# Single replacements in an antibody Fv modelled against a Ramlibacter DUF3135 protein

## The starting design

The starting design is an antibody Fv set against a helical surface of a DUF3135 domain-containing protein from Ramlibacter. Numbering runs sequentially along each chain.

Target: MDRMHPDVRARYRVLQQEADFALWRAREGNHEMRSRLQAALRNEGPAPADPELQELRRLEADAEAKYRELRDFLRAEFERVPVA

Starting Fv: VH: QVQLTESGPGLVAPSQSLSITCTVSGFSLTDYPVHWVRQPPGKGLEWLVVIAGGDLTIYNSALKSRLSISKDNSKSQVFLKMNSLQTDDTAMYYCARITLVHYWGQGTTLTVSS VL: DIELTQSPATLSVTPGDSVSLSCRASQSKPIPLHWYQQKSHESPRLLIKYNGTLASGIPSRFSGSGSGTDFTLSINSVETEDFGMYFCQQGSSSSYTFGGGTKLEIK

Predicted complex (target, then binder):
């Protein structure tokens, strides 16, 4: 079957949206941490604290995991060659 | 610095549509998601929607059929529309950054009344 | 979606009392929980972030703890400016959720 079933297509859209938003969360985190580090180097605010840096790493890991999930979903649904 | 300011119609009749605007300053809408959150009088906070870069949007699933969000990056504005208003849509409406950072507007009151 | 249940709905105390406010998540996910304070006619104010880190400018009488599904906001020796609403919050890649709130009131 070369076409995606409507239910599979709906599932794909949800996975894609979640992965894309996870990436945007990580991008916001990176922009914020970079901005705060620069301000701290100018003595204009506190440096990022360890819990904030751990949260950024969690956001990055979540985005990576979500895109891996999406890739694996597509592979399972669109592979036309049977495996032995 | 970072500021978000809501503006809206104040009073709207039932079955009509809400249009409210969030004007932001101190950051770019291309870099930071903006959320809408509402609070009925004397009640809790209800998340409505987020818009991120590339116009990515995620809606509260219970309200998705009635909500739409858009933005104009050059005007630093985010627009929320809600259709088919009922009296229980009466609330304070906030725009906010709450993804990782926490900045809130002062809110704008919507009253839905005949 | 995660649901956050706060209890009690209302907590009546005398200034000087120590109190704990509960927030229970419907699912255990590795997502930080944040606490907001909201006074009458004001926007929510971030109080505790990442389960237990005080936000900038928040007095040390506030503390947050918990993990998994059970989270607690504690106020050691309540002061008169502490009366108001308290909300917990979590966000995921698919939705954001607030608890229903706890009203902290005098007596």

Heavy-chain CDR-H2 lies over target Gln17, Asp20, Phe21 and Trp24, while CDR-H1 meets target Glu28 and His31. In CDR-H3, heavy-chain Arg97 forms salt bridges with target Glu28 and Glu32. Light-chain CDR-L3 rests on target Glu18, Phe21 and Ala22, and light-chain Lys49 and Tyr50 engage target Glu52, the tyrosine also reaching Glu55.

All structures and outcomes here are model predictions, untested by experiment. Each design makes one replacement in the parent sequence, meaning the best sequence so far, and is judged against it.

## Light-chain p.Tyr96Leu

Predicted affinity after p.Tyr96Leu stands far below that of the parent sequence. The CDR-L3 tyrosine lies against target Phe21, whereas the leucine variant cannot be placed reliably. Leucine is hydrophobic but shorter and not flat, so it may be a poor substitute for one ring meeting another.

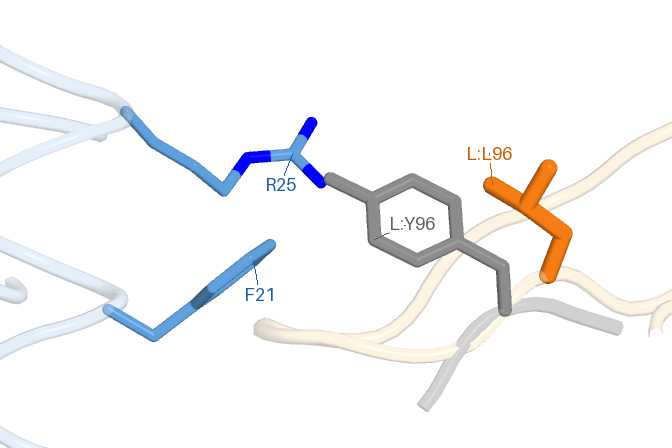
Light-chain p.Tyr96Leu beside target Phe21 and Arg25, with the old side chain gray, the new one orange and target residues blue. These views use one predicted model apiece and draw its polar contacts as dashes; the text counts only contacts that most of the models share.

## Heavy-chain p.Thr57Tyr

With p.Thr57Tyr in place, the binder is predicted to underperform the parent sequence. This CDR-H2 threonine hydrogen-bonds to target Gln17 through its backbone, which tyrosine could equally offer. The variant's position on the target is uncertain, and the contacts do not explain the loss.

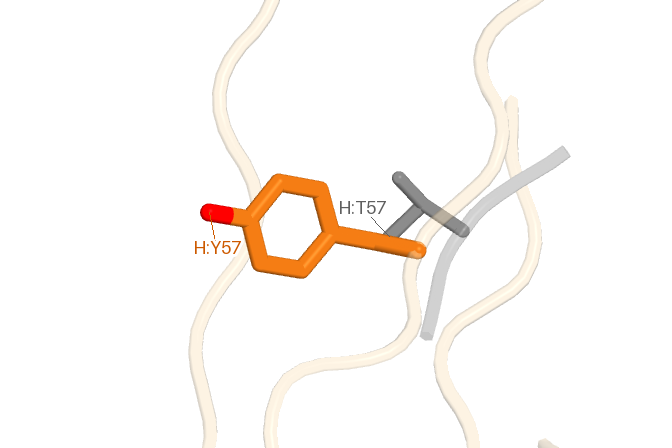
Heavy-chain p.Thr57Tyr, with no target residue close enough to be drawn.

## Light-chain p.Tyr96Asp

Modelled binding, given p.Tyr96Asp, drops sharply. The tyrosine's contact with target Phe21 gives way to an unresolved binding mode. Aspartate brings a small, charged group to an aromatic surface, and its shared outcome with leucine suggests that the ring itself matters.

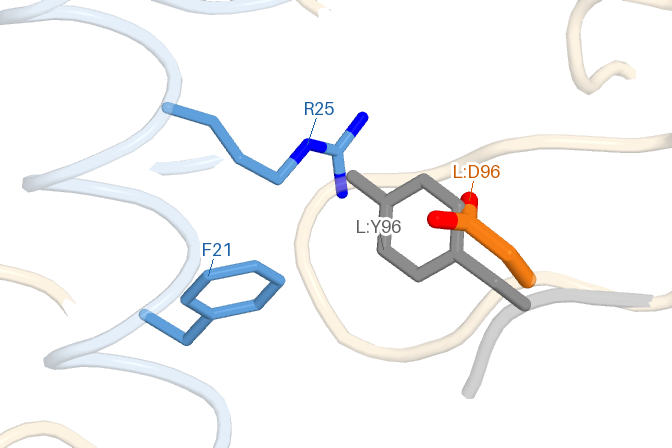
Light-chain p.Tyr96Asp, overlaid on the parent's pose, with target Phe21 and Arg25.

## Light-chain p.Gly91Arg

The complex bearing p.Gly91Arg is predicted to be much looser than that of the parent sequence. The CDR-L3 glycine only grazes target Arg25, and no dependable arrangement emerges with arginine. A long, positive side chain could both crowd this spot and repel the target's arginine.

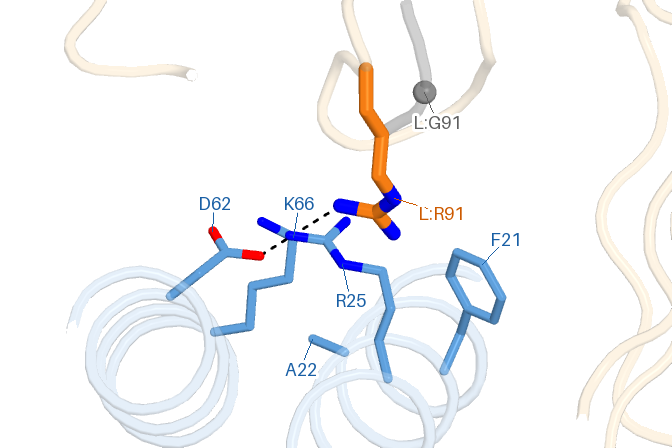
Light-chain p.Gly91Arg with target Phe21, Ala22, Arg25, Asp62 and Lys66.

## Heavy-chain p.Tyr32Phe

The p.Tyr32Phe variant is expected to bind less tightly than the parent sequence. In CDR-H1, the tyrosine sits against target Glu28 and His31; the variant's contacts are uncertain. Only the hydroxyl is removed, which suggests that these polar surroundings favor a ring able to hydrogen-bond.

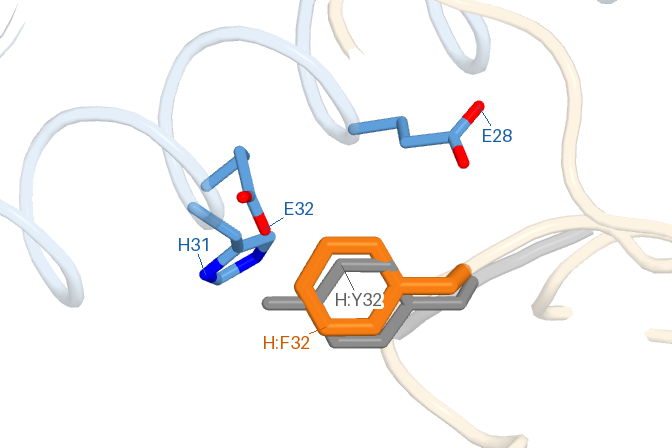
Heavy-chain p.Tyr32Phe with target Glu28, His31 and Glu32.

## Light-chain p.Gly91Phe

Computed affinity after p.Gly91Phe falls below that of the parent sequence. The glycine's glancing contact with target Arg25 is exchanged for an ill-defined fit. Since an uncharged side chain also loses ground, bulk or the loss of glycine's flexibility probably matters, with charge perhaps adding to arginine's larger penalty.

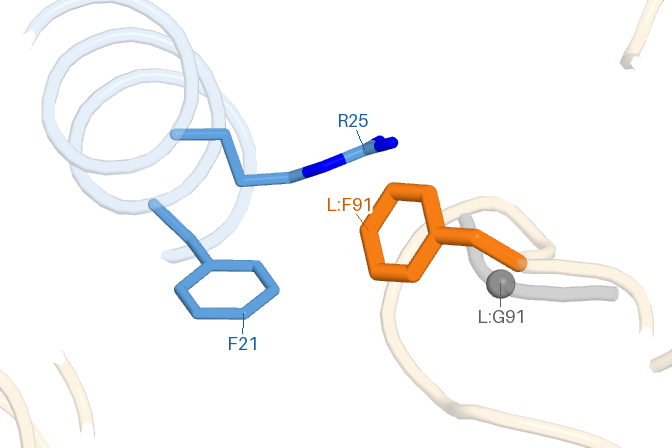
Light-chain p.Gly91Phe with target Phe21 and Arg25.

## Heavy-chain p.Ala52Val

With p.Ala52Val in place, the modelled binder falls far short of the parent sequence. The CDR-H2 alanine nestles against target Trp24, but the valine variant has no trustworthy placement. Valine branches immediately beside the backbone, a shape that may sit badly between the loop and the indole ring.

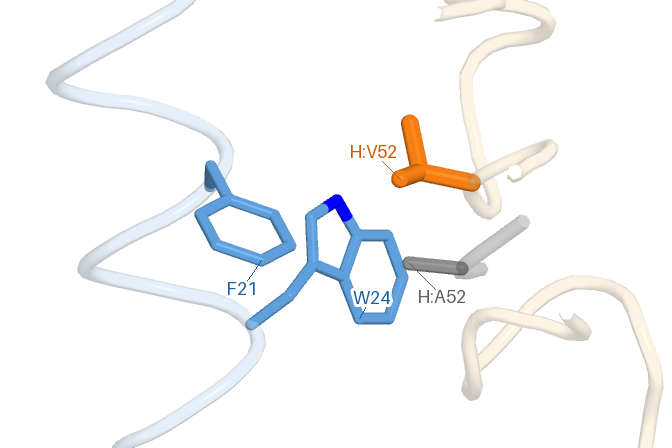
Heavy-chain p.Ala52Val with target Phe21 and Trp24.

## Light-chain p.Ser93Arg

Predicted binding, given p.Ser93Arg, weakens. This CDR-L3 serine fits against target Glu18 and Ala22, while the arginine variant's orientation remains in doubt. Although arginine could in principle pair with the glutamate, it may be too long for a position so close to the helix.

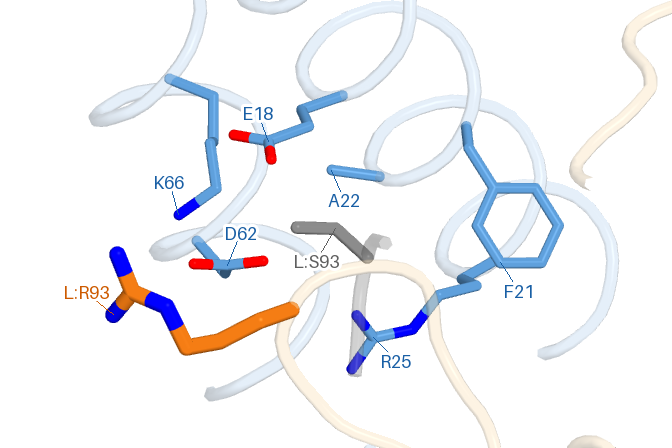
Light-chain p.Ser93Arg, overlaid on the parent's pose, with target Glu18, Phe21, Ala22, Arg25, Asp62 and Lys66.

## Heavy-chain p.Gly53Ser

The complex formed with p.Gly53Ser is likely far looser than with the parent sequence, according to the model. The glycine's backbone hydrogen-bonds to target Trp24, and the serine variant yields no clear pose. Glycine permits backbone angles that other residues resist, so even a small side chain may distort this part of CDR-H2.

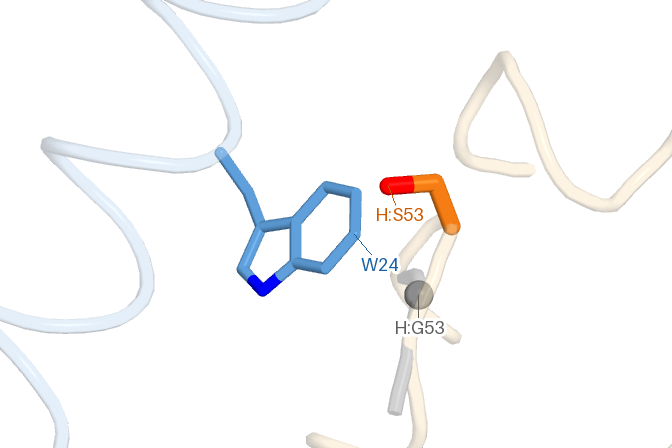
Heavy-chain p.Gly53Ser, overlaid on the parent's pose, with target Trp24.

## Heavy-chain p.Ile58Val

The p.Ile58Val variant is predicted to hold the target less tightly than the parent sequence does. The CDR-H2 isoleucine contacts target Gln17 and Phe21; where valine would lie is unclear. Being one carbon smaller, it may cover the phenyl ring less completely.

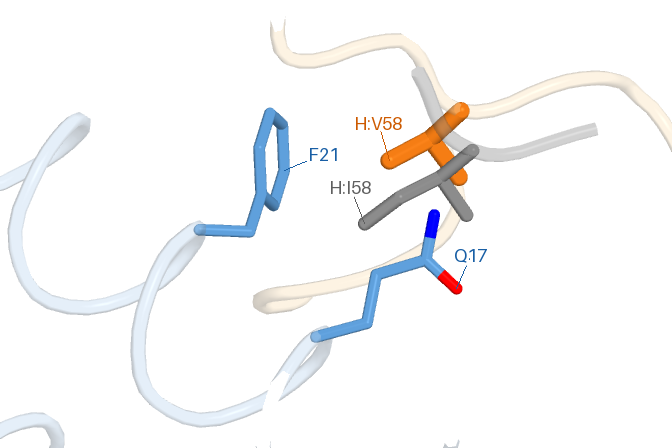
Heavy-chain p.Ile58Val with target Gln17 and Phe21.

## Heavy-chain p.Ile58Tyr

Expected affinity after p.Ile58Tyr stands well below that of the parent sequence. Isoleucine's fit against target Gln17 and Phe21 again has no reliable counterpart in the variant. With valine, this suggests a space matched to isoleucine, where a large ring costs more than a small gap.

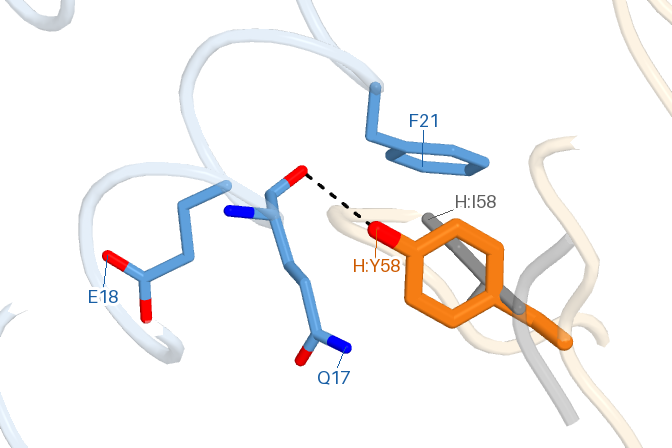
Heavy-chain p.Ile58Tyr with target Gln17, Glu18 and Phe21.

## Heavy-chain p.Thr99His

With p.Thr99His in place, the binder is computed to underperform the parent sequence by a wide margin. The CDR-H3 threonine contacts target Arg25 and Glu28 and hydrogen-bonds to the latter, whereas the variant cannot be positioned with confidence. Histidine can also hydrogen-bond, but its bulkier ring probably cannot reproduce the geometry of a compact hydroxyl.

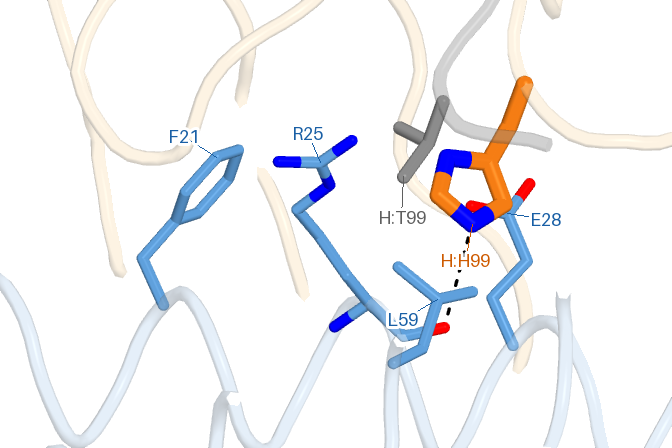
Heavy-chain p.Thr99His with target Phe21, Arg25, Glu28 and Leu59.

## Heavy-chain p.Ala52Asn

Modelled binding, given p.Ala52Asn, rises greatly, and the replacement enters the parent sequence. Asparagine lies against target Trp24 just as alanine does. Unlike valine, it branches further from the backbone and ends in a flat amide, which may suit the indole.

The contacts that change lie elsewhere. Heavy-chain Asp31 gains a hydrogen bond to target His31, and both heavy-chain Thr99 and the backbone of heavy-chain Leu100 now hydrogen-bond to target Glu32. Meanwhile, heavy-chain Tyr32 leaves target Glu28, heavy-chain Ile58 leaves target Gln17, and heavy-chain Gly53 loses its bond to target Trp24. The gain may therefore reflect a reseating of the heavy chain that improves its polar contacts.

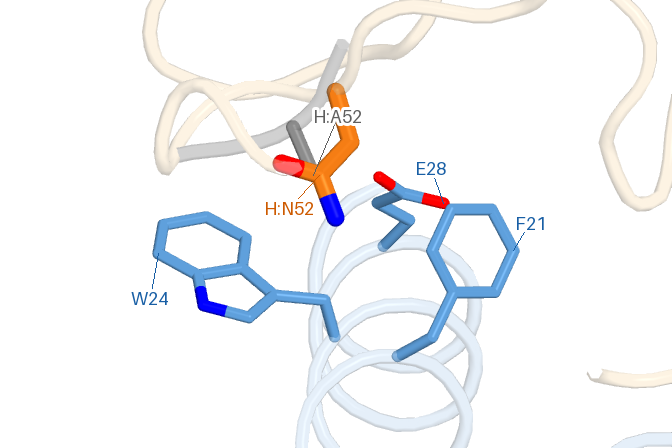
Heavy-chain p.Ala52Asn with target Phe21, Trp24 and Glu28.

## Heavy-chain p.Leu100Lys

The complex bearing p.Leu100Lys is expected to be far looser than that of the parent sequence. The CDR-H3 leucine rests on target Gly29, Glu32 and Glu55, with its backbone bonded to Glu32; the lysine variant finds no convincing placement. Despite the nearby acids, the position seems to need nonpolar filling more than a positive charge, which is costly to bury.

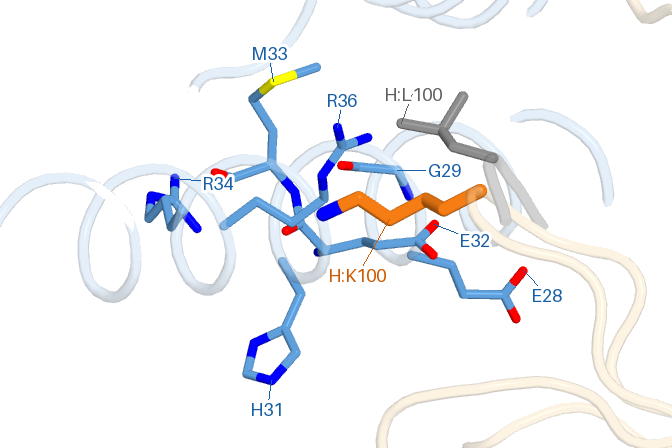
Heavy-chain p.Leu100Lys, overlaid on the parent's pose, with target Glu28, Gly29, His31, Glu32, Met33, Arg34 and Arg36.

## Heavy-chain p.Val101Met

The p.Val101Met variant is predicted to bind much less tightly than the parent sequence. Valine touches target Glu32 and hydrogen-bonds to it through the backbone, while the variant's contacts cannot be established. Longer, more flexible methionine may unsettle the stretch of CDR-H3 that holds this glutamate.

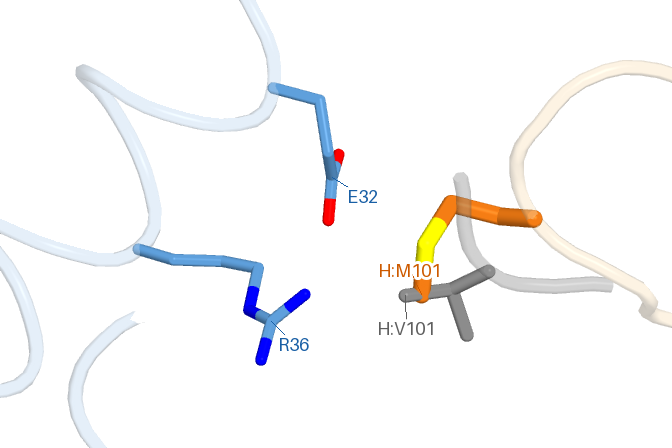
Heavy-chain p.Val101Met with target Glu32 and Arg36.

## Light-chain p.Ile31Ser

Predicted affinity after p.Ile31Ser stands above that of the parent sequence, and the replacement is carried forward. The CDR-L1 isoleucine makes no lasting contact with the target, and serine merely brushes target Arg58. Relative to the parent, however, light-chain Ser93 gains contact with target Phe21 and Ala22, and light-chain Ser94 with target Glu18. The benefit is plausibly indirect, with a smaller, polar residue letting neighboring CDR-L3 settle against the helix.

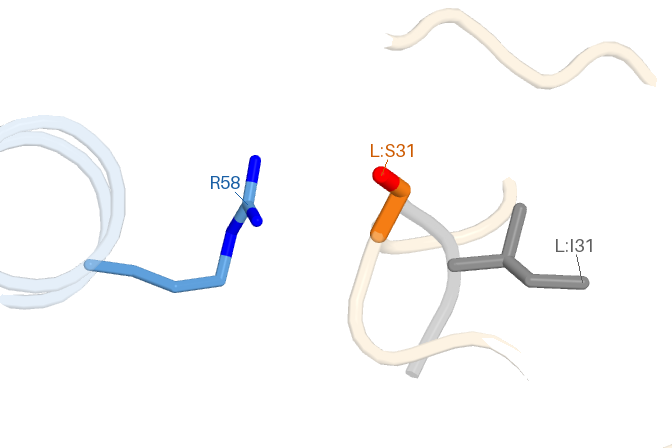
Light-chain p.Ile31Ser with target Arg58.

## Light-chain p.Ser93Val

With p.Ser93Val in place, the binder is predicted to roughly match the parent sequence, which is retained. Valine keeps serine's contacts with target Glu18, Phe21 and Ala22 but lacks its hydrogen bond to the Glu18 backbone, and light-chain Ser94 loses touch with that residue. Added nonpolar surface may offset these losses. Given the arginine result, compactness appears to matter more here than polarity.

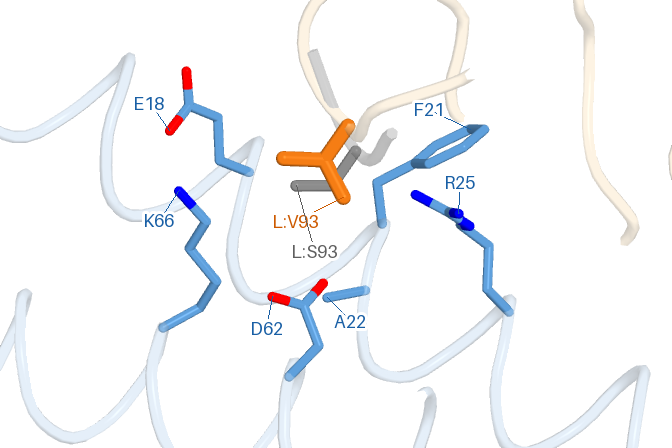
Light-chain p.Ser93Val with target Glu18, Phe21, Ala22, Arg25, Asp62 and Lys66.

## The resulting design

The best design combines heavy-chain p.Ala52Asn with light-chain p.Ile31Ser. It is predicted to bind far better than the starting design, and its interface is modelled with confidence.

Resulting Fv: VH: QVQLTESGPGLVAPSQSLSITCTVSGFSLTDYPVHWVRQPPGKGLEWLVVINGGDLTIYNSALKSRLSISKDNSKSQVFLKMNSLQTDDTAMYYCARITLVHYWGQGTTLTVSS VL: DIELTQSPATLSVTPGDSVSLSCRASQSKPSPLHWYQQKSHESPRLLIKYNGTLASGIPSRFSGSGSGTDFTLSINSVETEDFGMYFCQQGSSSSYTFGGGTKLEIK

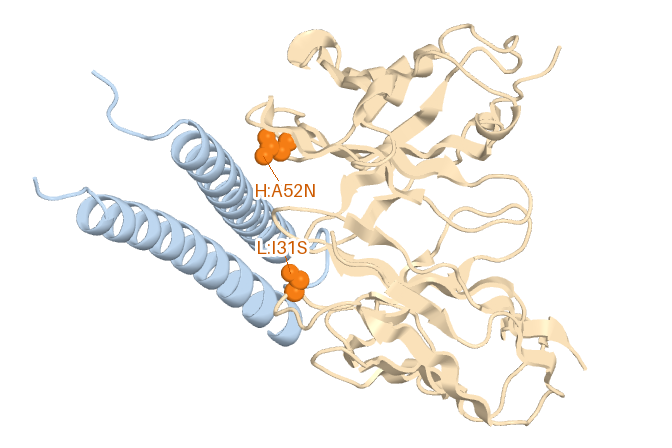
The whole complex, with the target pale blue, the binder pale orange and side chains that differ from the start as orange spheres.

## What the target asks of a binder

The predictions favor close, well-shaped cover of target Phe21 and Trp24. Heavy-chain Val50, Asn52, Leu56 and Ile58 supply it, with asparagine preferred at position 52, glycine beside it at 53 and isoleucine at 58. On the light chain, they favor a compact residue such as serine or valine at 93, serine at 31 and glycine at 91. Light-chain Tyr96 is also worth keeping, although it is not among the resulting design's main contacts.

Target Glu32 is the polar center of the modelled interface. It forms a salt bridge with heavy-chain Arg97 and hydrogen bonds with heavy-chain Thr99 and the backbones of heavy-chain Leu100 and Val101, while its own backbone bonds to heavy-chain Tyr32. The predictions favor keeping the hydroxyls at heavy-chain 32 and 99 and branched aliphatic residues at 100 and 101. Heavy-chain Asp31 on target His31, and light-chain Lys49 and Tyr50 on target Glu52, flank this center but were not varied.

The predictions disfavor added bulk at heavy-chain 53, 57, 58, 99 and 101, valine at heavy-chain 52, and large side chains at light-chain 91 and 93. Although the site is rich in acids, every arginine or lysine introduced lowers predicted binding, so fit appears a better guide than charge alone.